# Computed single and grouped replacements in a minibinder against a CAAX protease-like protein from Faecalibacterium

Target (CAAX prenyl protease 2/Lysostaphin resistance protein A-like domain-containing protein, possibly one domain of it): MNKIEKGPAFWKAFGQAAALWAAVAVAGSLLLPGGSMTLPEEPEKMGWTVLRVCAVLPLGEELIFRGGVQRLLRPLGPGVALAGQAVLFAAAHGSAEAKIYAFAMGLVFGRAVEHTGRLWPGMGLHCLNNCIVLAGCLAERGLG

Starting minibinder, 87 residues: DEVYSDEEIERLFAILFELVDAAEEYEDLSEDDDDDDDDDDGIELFVILYELAKALADAPAEDPEAFEYLMYLLEKYIKFLKRKKKK

A model of the two together, with the target as the first chain:
């Protein structure tokens, strides 16, 4: 996968990734409403939970699946690499709803890597996605 | 009662960002390397990624041994990427 220079082509590819991410996120919220995370009751554990969900997990997952698995599979062609890493990313999730959402997001983030040659666009969107999910879970907890 | 100290969290993010930089600089595995261990390199990376995925999923806030294992695997991934860097 070749890095492209930051310029019109890069920002077009990033814009496409953001649009696809938004479409998947909206579709997921409408079609897969059961995906909530477990939040700790103890205040001292919440700080780590926020850091883990919003940064550690998305960065680690992108490094593993987009930086690693997709790269390992790339000799089999870009399509196989993209689909393969998305399947494996989905397989790492427990529920059927989480697997469906993860597969769709894995395709979005993997496409971003394929089209930009950079990990940062997908990492940013992945972190943002998880921050939004966490914020939603916190809002529901506060409303209860 | 805190799960991880500020110093441990700083170490984790420092190594994560170093790993991001290393992964961004890493070229695709090259078929024209004169390294006779090309199959072993793919297997080595696969094992690192598999163990790291498990450690990342299993590194809940409450297990210091799991945290240190995660740190070890992240360092191992960095060393792999830096060793295979050709350009």
């Amino acid at each position: 996968m070749n890095k492209i220079e930051k310029g019109p082509a890069f920002w077009k590819a990033f814009g496409q990734a953001a649009a696809l991410w938004a479409a998947v996120a909206v579709a997921g919220s409408l079609l897969l409403p059961g995906g909530s995370m477990t939040l700790p009751e103890e205040p001292e554990k919440m700080g780590w939970t926020v850091l883990r969900v919003c940064a550690v997990l998305p960065l680690g997952e992108e490094l593993i699946f987009r930086g690693g698995v997709q790269r390992l599979l790339r000799p089999l062609g870009p399509g196989v690499a993209l689909a393969g890493q998305a399947v494996l990313f989905a397989a790492a999730h427990g529920s059927a709803e989480a697997k469906i959402y993860a597969f769709a997001m894995g395709l979005v983030f993997g496409r971003a890597v394929e089209h930009t040659g950079r990990l940062w666009p997908g990492m940013g969107l992945h972190c943002l996605n998880n921050c939004i999910v966490l914020a939603g879970c916190l809002a529901e907890r506060g409303l209860g | 009662d805190e799960v991880y100290s500020d110093e441990e969290i700083e170490r984790l993010f420092a190594i994560l960002f170093e790993l991001v930089d290393a992964a961004e600089e890493y070229e695709d595995l090259s078929e024209d390397d004169d390294d006779d261990d090309d199959d072993d390199d793919g297997i080595e990376l696969f094992v690192i990624l598999y163990e790291l995925a498990k450690a990342l999923a299993d590194a809940p806030a409450e297990d210091p041994e799991a945290f240190e294992y995660l740190m070890y695997l992240l360092e191992k991934y960095i060393k792999f990427l830096k060793r295979k860097k050709k350009k």

## The site and the starting interface

The site was formed mainly by target helices, with the N-terminal residues Met1 to Lys3 and the loop residues Gly117 and Arg118 at its edge. Much of it was nonpolar (Leu51, Val56, Leu59, Leu63, Ile64, Val69, Leu72, Leu119, Trp120, Met123), bordered by basic Lys45, Arg52, Arg71 and Arg74.

Binder helix 1 laid Leu12, Phe13, Phe17 and Val20 along the nonpolar surface, while Asp28 paired with target Arg71. Helix 2 contributed Leu45, Leu49, Leu52 and Leu56. In helix 3, the Tyr77 side chain hydrogen-bonded to the backbone of target Leu63.

The structures and the binding outcomes were all computed, and no laboratory affinity measurement supports them. Each candidate was compared with the incumbent, the best design so far.

## Candidate 1: A53T

This replacement changed Ala53, in binder helix 2, which made only slight contact with target Ile64. Following A53T, the modelled binder–target complex showed severely impaired binding, and the incumbent was retained. The variant could not be placed reliably on the target, so its contacts are unknown. Threonine is bulkier and more polar than alanine, which may have suited the space near Ile64 poorly.

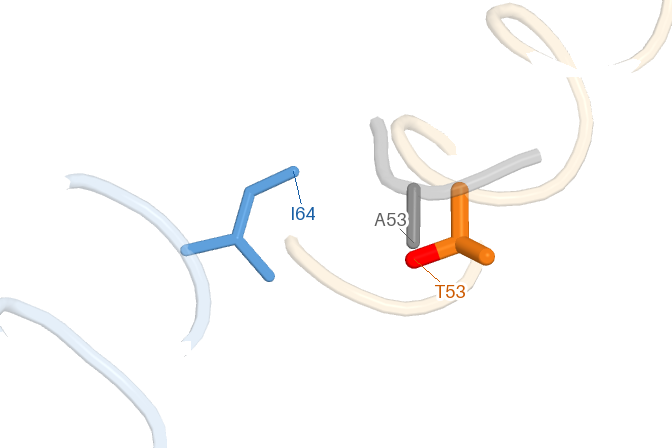
Close-up of A53T near target Ile64, with the old side chain in gray, the new one in orange and the target residue in blue. These views use one predicted model apiece and draw its polar contacts as dashes; the text follows the consensus of the predictions, so the two can differ.

## Candidate 2: Y26L

Tyr26, in binder helix 1, lay against target Arg71. The binder carrying Y26L was predicted to match the incumbent closely in binding the target, and the replacement was not carried forward. Leu26 still rested on Arg71. Contact with the nonpolar part of the arginine side chain probably did not require an aromatic ring.

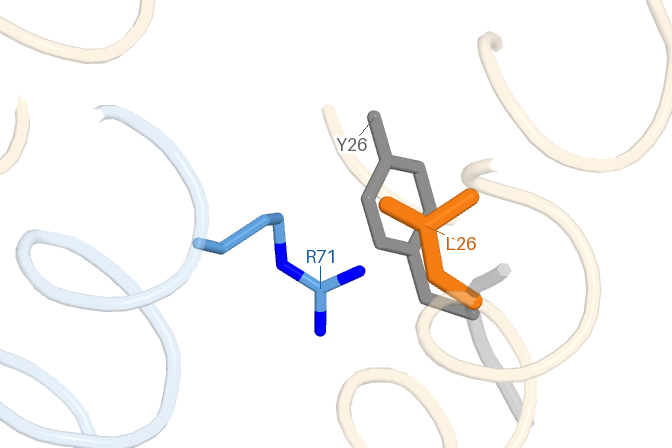
Close-up of Y26L beside target Arg71.

## Candidate 3: E27L

Glu27, the next residue in helix 1, only grazed target Arg71. Following E27L, the target was predicted to be bound far better than by the incumbent, and the replacement was carried forward. Leu27 packed against target Met1, Arg71 and Leu119, and its backbone hydrogen-bonded with that of Met1. Elsewhere, the Leu29 backbone gained a hydrogen bond to Arg71, Glu31 a salt bridge with Arg74, and the Tyr77 side chain a hydrogen bond to the Gly68 backbone; Leu16 lost its contact with Val56. A nonpolar side chain probably suited Met1 and Leu119 better than a charged one.

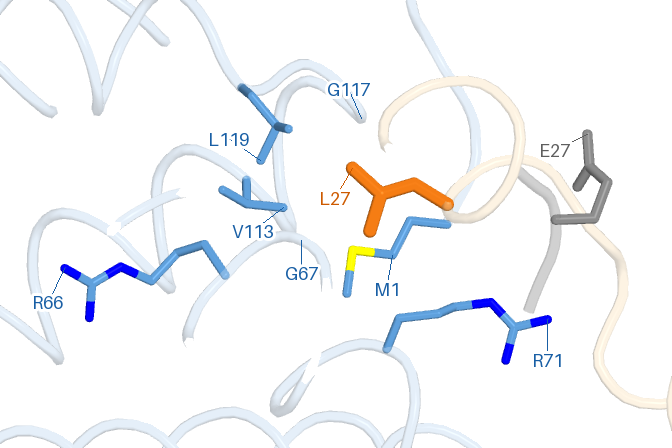
Close-up of E27L with target Met1, Arg66, Gly67, Arg71, Val113, Gly117 and Leu119.

## Candidate 4: D28E, L29N, L49V and P60K

Four replacements were made together. In helix 1, Asp28 lay against target Lys3, and the Leu29 backbone hydrogen-bonded to Arg71. In helix 2, Leu49 packed against Ile64, Gly68 and Val69, and Pro60 against Arg52. The group was predicted to leave the binder far weaker, and the incumbent was retained. No reliable placement was obtained. P60K brought a positive charge towards Arg52, a possible source of repulsion, but the four effects could not be separated.

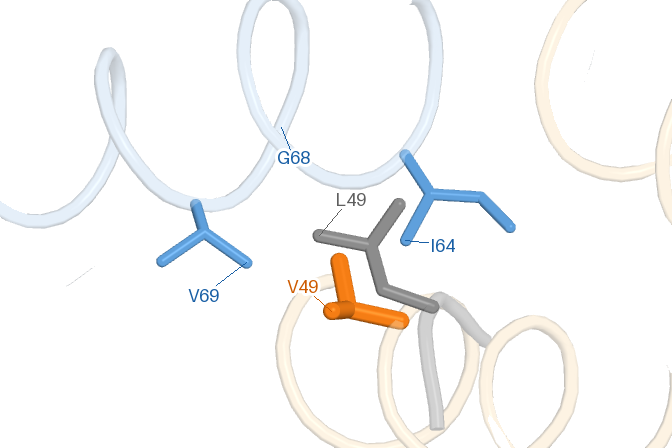
Close-up of L49V, one of the four replacements, with target Ile64, Gly68 and Val69.

## Candidate 5: V20I

Val20, in helix 1, packed against target Leu63 and Met123. After V20I, the binder was predicted to hold on to the target about as tightly as the incumbent did, and the replacement was not carried forward. Ile20 kept both contacts and added Trp120, while Phe17 lost Leu59 and Leu56 lost Leu57. The two side chains are similarly nonpolar, which probably explains the small effect.

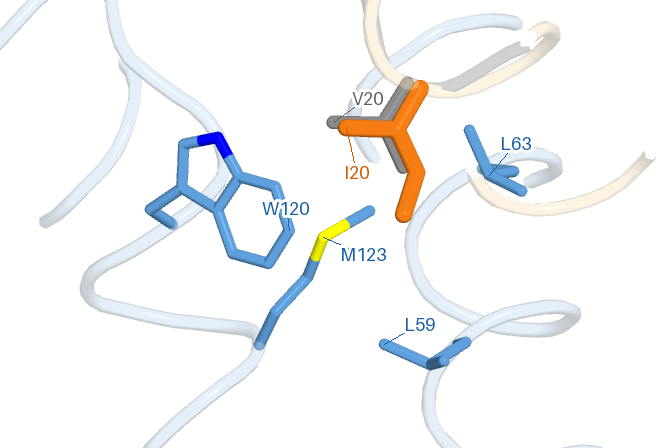
Close-up of V20I with target Leu59, Leu63, Trp120 and Met123.

## Candidate 6: Y4P, G42R, A59L and P60A

Tyr4, in the N-terminal loop, packed against target Trp48. In helix 2, Gly42 grazed Leu72, Ala59 grazed Trp48 and Arg52, and Pro60 packed against Arg52. Following these four replacements, the modelled complex showed improved binding, and all four were carried forward. Pro4 kept Trp48, and Arg42 packed against Leu72. Leu59 packed against Arg52, Ala60 against Leu57, and the backbones of both hydrogen-bonded to Arg52. Val3 gained Glu44, Leu56 gained Ile64 and Glu62 gained Arg52. In exchange, Val20 lost Leu63, the Leu29 backbone lost its hydrogen bond to Arg71, and Glu62 lost its salt bridge with Lys45. The larger nonpolar side chain at position 59 may have helped, but no single replacement can be credited.

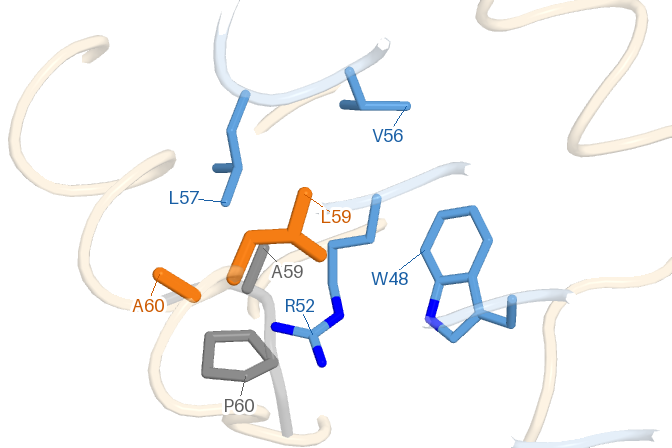
Close-up of A59L and P60A with target Trp48, Arg52, Val56 and Leu57.

## Candidate 7: E31A

Glu31, in helix 1, formed a salt bridge with target Arg74, hydrogen-bonded through its side chain to the Met1 backbone, and packed against Met1 and Asn2. The binder carrying E31A was predicted to perform about as well as the incumbent, which was retained. Ala31 made no lasting contact with the target. The contacts alone would have suggested a loss; perhaps these polar interactions were largely offset by the cost of drawing charged groups out of water.

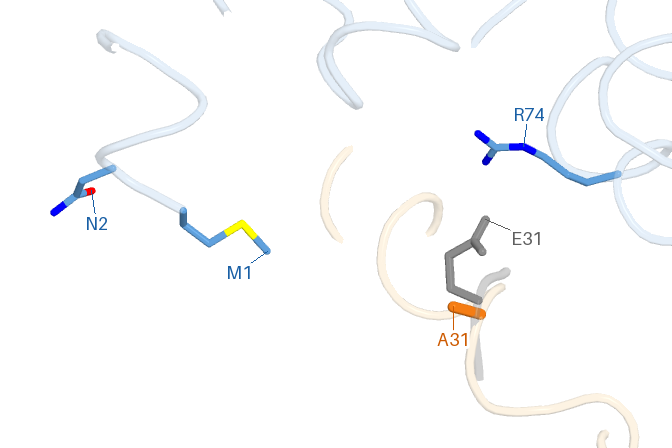
Close-up of E31A with target Met1, Asn2 and Arg74.

## Candidate 8: V20K, L45F, L49V and L59Q

Val20 packed against target Trp120 and Met123, Leu45 against Leu72, and Leu49 against Ile64, Gly68 and Val69. Leu59 packed against Arg52 and hydrogen-bonded to it through its backbone. Following the four replacements, the target was predicted to be bound far worse than by the incumbent, which was retained. Lys20 kept only Met123, Phe45 touched Gly68 and Leu72, Val49 only skimmed Ile64 and Val69, and Gln59 lost Arg52. Phe17 also lost Trp120, Arg42 lost Leu72, and the Ala60 backbone lost Arg52, while Glu31 now packed against Arg74. Reduced nonpolar contact is a likely cause, though its source within the group is unresolved.

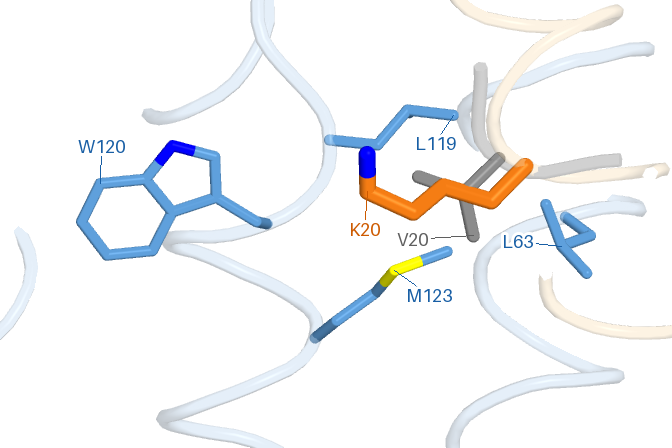
Close-up of V20K, one of the four replacements, with target Leu63, Leu119, Trp120 and Met123.

## Candidate 9: V3L

Val3, in the N-terminal loop, packed against target Glu44, Lys45 and Trp48. V3L was predicted to leave the binder about equally good, and it was not carried forward. Leu3 touched the same three residues, so the extra bulk probably added little.

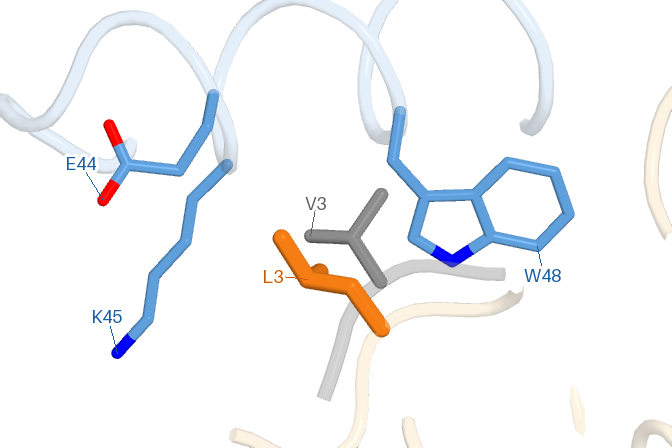
Close-up of V3L with target Glu44, Lys45 and Trp48.

## Candidate 10: L49N

Leu49, in helix 2, packed against target Ile64, Gly68 and Val69. After L49N, the binder was predicted to hold on to the target more loosely than the incumbent did, and the incumbent was retained. Asn49 made only light contact with Leu63, Ile64 and Gly68. Phe13 lost Leu59, and Tyr77 lost both its packing and its hydrogen bond at Leu63, while the Glu24 side chain gained a hydrogen bond to the Trp120 backbone. A polar amide probably suited this nonpolar patch poorly.

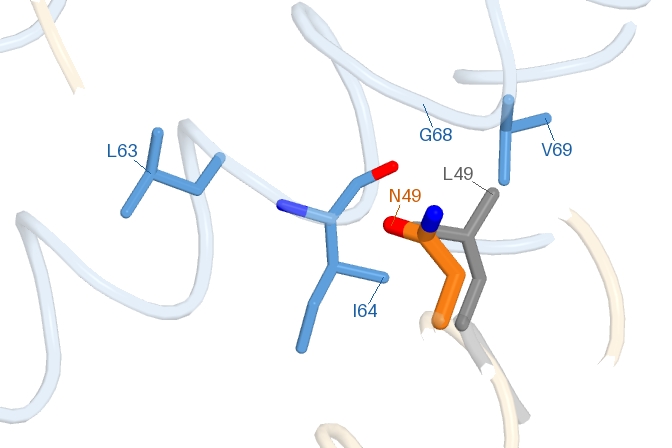
Close-up of L49N with target Leu63, Ile64, Gly68 and Val69.

## Candidate 11: L49V

The same leucine was changed to a smaller nonpolar residue. Following L49V alone, the modelled complex showed severely impaired binding, and the incumbent was retained. Val49 also made only light contact with Leu63, Ile64 and Gly68. The shorter side chain probably filled the patch less well, although the contacts do not explain why valine fared worse than asparagine.

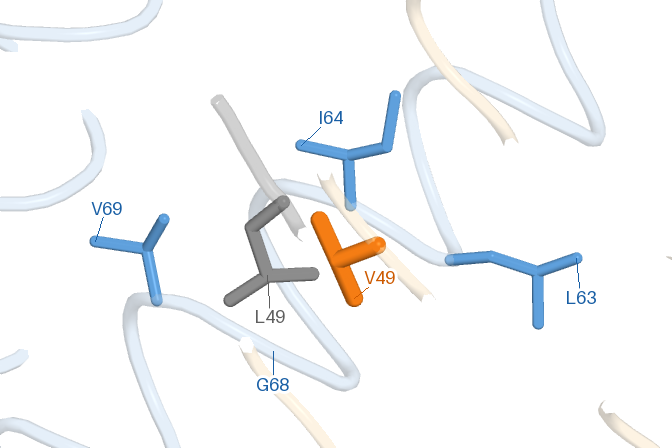
Close-up of L49V with target Leu63, Ile64, Gly68 and Val69.

## Candidate 12: V3L, F13E, S30T and E31A

Val3 and Glu31 held the contacts already described. Phe13, in helix 1, packed against target Ala55, Val56 and Leu59; Ser30 packed against Arg71 and hydrogen-bonded through its side chain to the Met1 backbone. The binder carrying all four replacements was predicted to underperform the incumbent, which was retained. Leu3 kept its contacts, Glu13 and Ala31 had no lasting ones, and Thr30 only grazed Arg71. The backbone hydrogen bonds of Tyr26 to Arg71 and of Leu27 with Met1 also disappeared. V3L and E31A had been nearly neutral alone, so suspicion falls on F13E, which put a charge against a nonpolar surface, or on S30T.

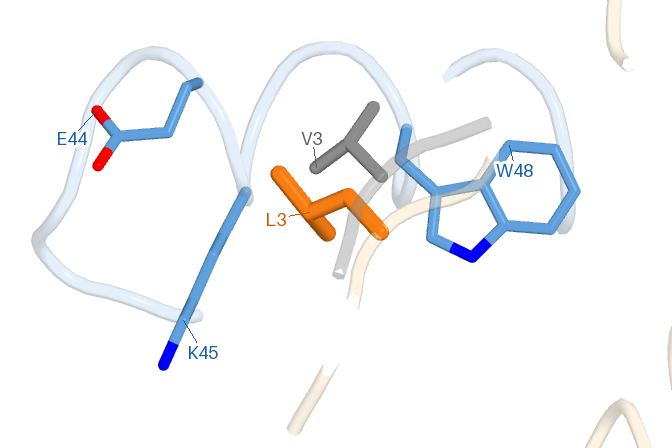
Close-up of V3L, one of the four replacements, with target Glu44, Lys45 and Trp48.

## Candidate 13: V20I in the newer incumbent

Val20 now packed against target Trp120 and Met123. Following V20I, the target was predicted to be bound about as well as by the incumbent, which was retained. Ile20 added Leu63. Glu2 gained a salt bridge with Lys45 and Asp28 one with Lys3, while Phe13 lost Leu59. As before, the close similarity of the two side chains probably limited the effect.

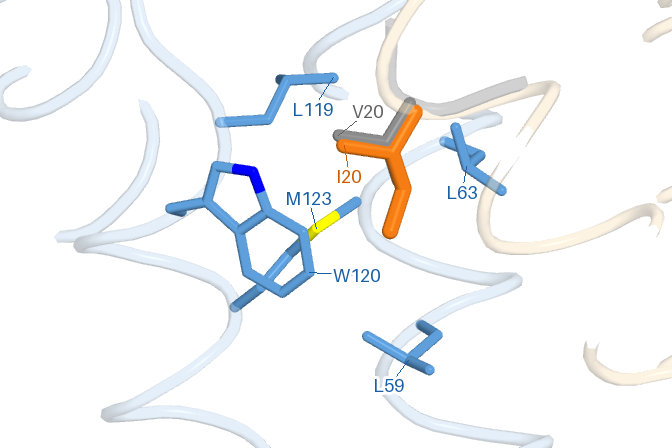
Close-up of V20I with target Leu59, Leu63, Leu119, Trp120 and Met123.

## Candidate 14: D1Y, L16M, E31Y and R42V

Asp1 formed a salt bridge with target Lys45, Leu16 grazed Leu59 and Leu63, Glu31 held Met1, Asn2 and Arg74, and Arg42 packed against Leu72. The four replacements were predicted to leave the binder weaker, and the incumbent was retained. Tyr1 packed against Lys45, Met16 against Val56 and Leu59, Tyr31 against Arg71, and Val42 against Leu72. Loss of the Asp1 charge pair may have contributed, but the contacts do not settle the cause.

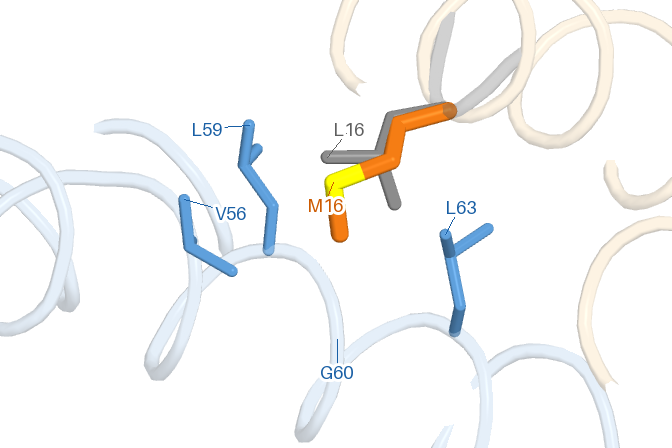
Close-up of L16M, one of the four replacements, with target Val56, Leu59, Gly60 and Leu63.

## Candidate 15: F46V

Phe46, in helix 2, only grazed target Leu72. After F46V, the binder was predicted to hold on to the target about as tightly as the incumbent did, and the replacement was not carried forward. Val46 touched Leu72 just as lightly, although Phe13 lost Leu59. The ring probably contributed little at this edge.

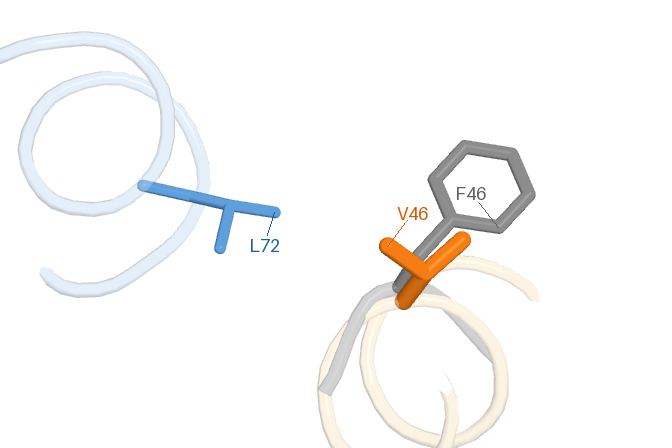
Close-up of F46V near target Leu72.

## Candidate 16: L12I, A23D, E62R and L70I

Leu12 packed against target Val56, Ala23 grazed Leu63, Gly67 and Leu119, Glu62 formed a salt bridge with Arg52, and Leu70, in helix 3, grazed Val56. Following the four replacements, the modelled complex showed severely impaired binding, and the incumbent was retained. No reliable placement was obtained. E62R would have set like charges against each other at Arg52, a plausible but unisolated cause.

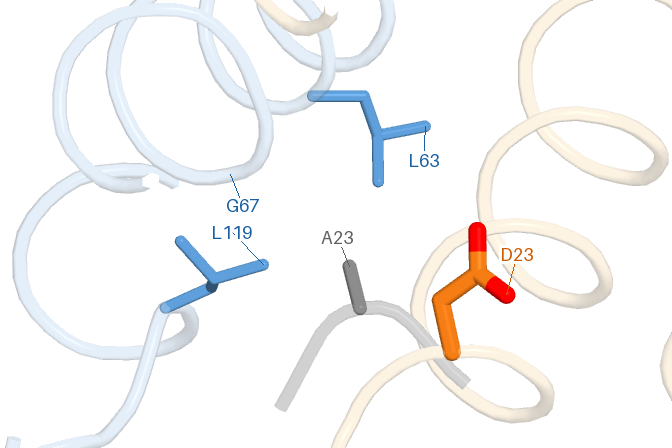
Close-up of A23D, one of the four replacements, with target Leu63, Gly67 and Leu119.

## The final design

The best design overall was the incumbent from candidate 6, carrying Y4P, E27L, G42R, A59L and P60A. It was predicted to bind far better than the starting minibinder, with a confidently modelled interface.

Final minibinder: DEVPSDEEIERLFAILFELVDAAEEYLDLSEDDDDDDDDDDRIELFVILYELAKALADLAAEDPEAFEYLMYLLEKYIKFLKRKKKK

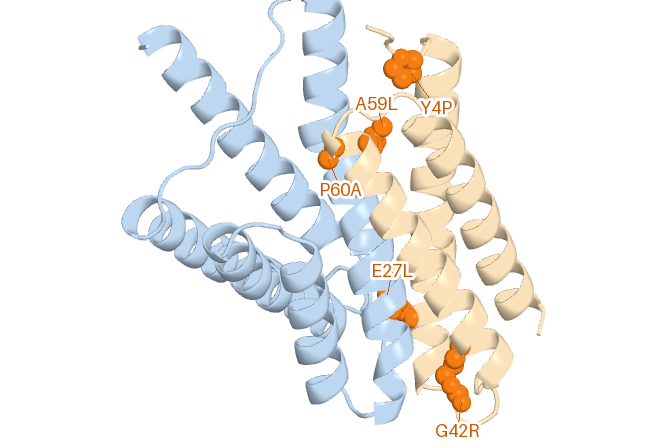
The whole complex, with the target in pale blue, the binder in pale orange and the side chains that differ from the start as orange spheres.

## What this target wants from a binder

The predictions favor a nonpolar helical face. Position 27 is the clearest gain: leucine there meets target Met1, Arg71 and Leu119. Position 49 also calls for leucine against Ile64, Gly68 and Val69, since valine and asparagine each weakened predicted binding when tested alone. Position 53 favors small alanine over threonine.

Other positions are more forgiving. Valine and isoleucine served equally at position 20, as did valine and leucine at 3, tyrosine and leucine at 26, and phenylalanine and valine at 46. Glu31 could be replaced by alanine despite its polar contacts.

Lessons from grouped replacements are less certain. Leu59 and Ala60, with Glu62 nearby, accompanied better predicted binding around Arg52, whereas groups that placed a lysine at 60 or an arginine at 62 did poorly. It therefore seems prudent to avoid positive charge near Arg52, to keep Phe13 on its nonpolar surface, and to avoid charge at positions 20 and 23, although none of these cautions was tested in isolation.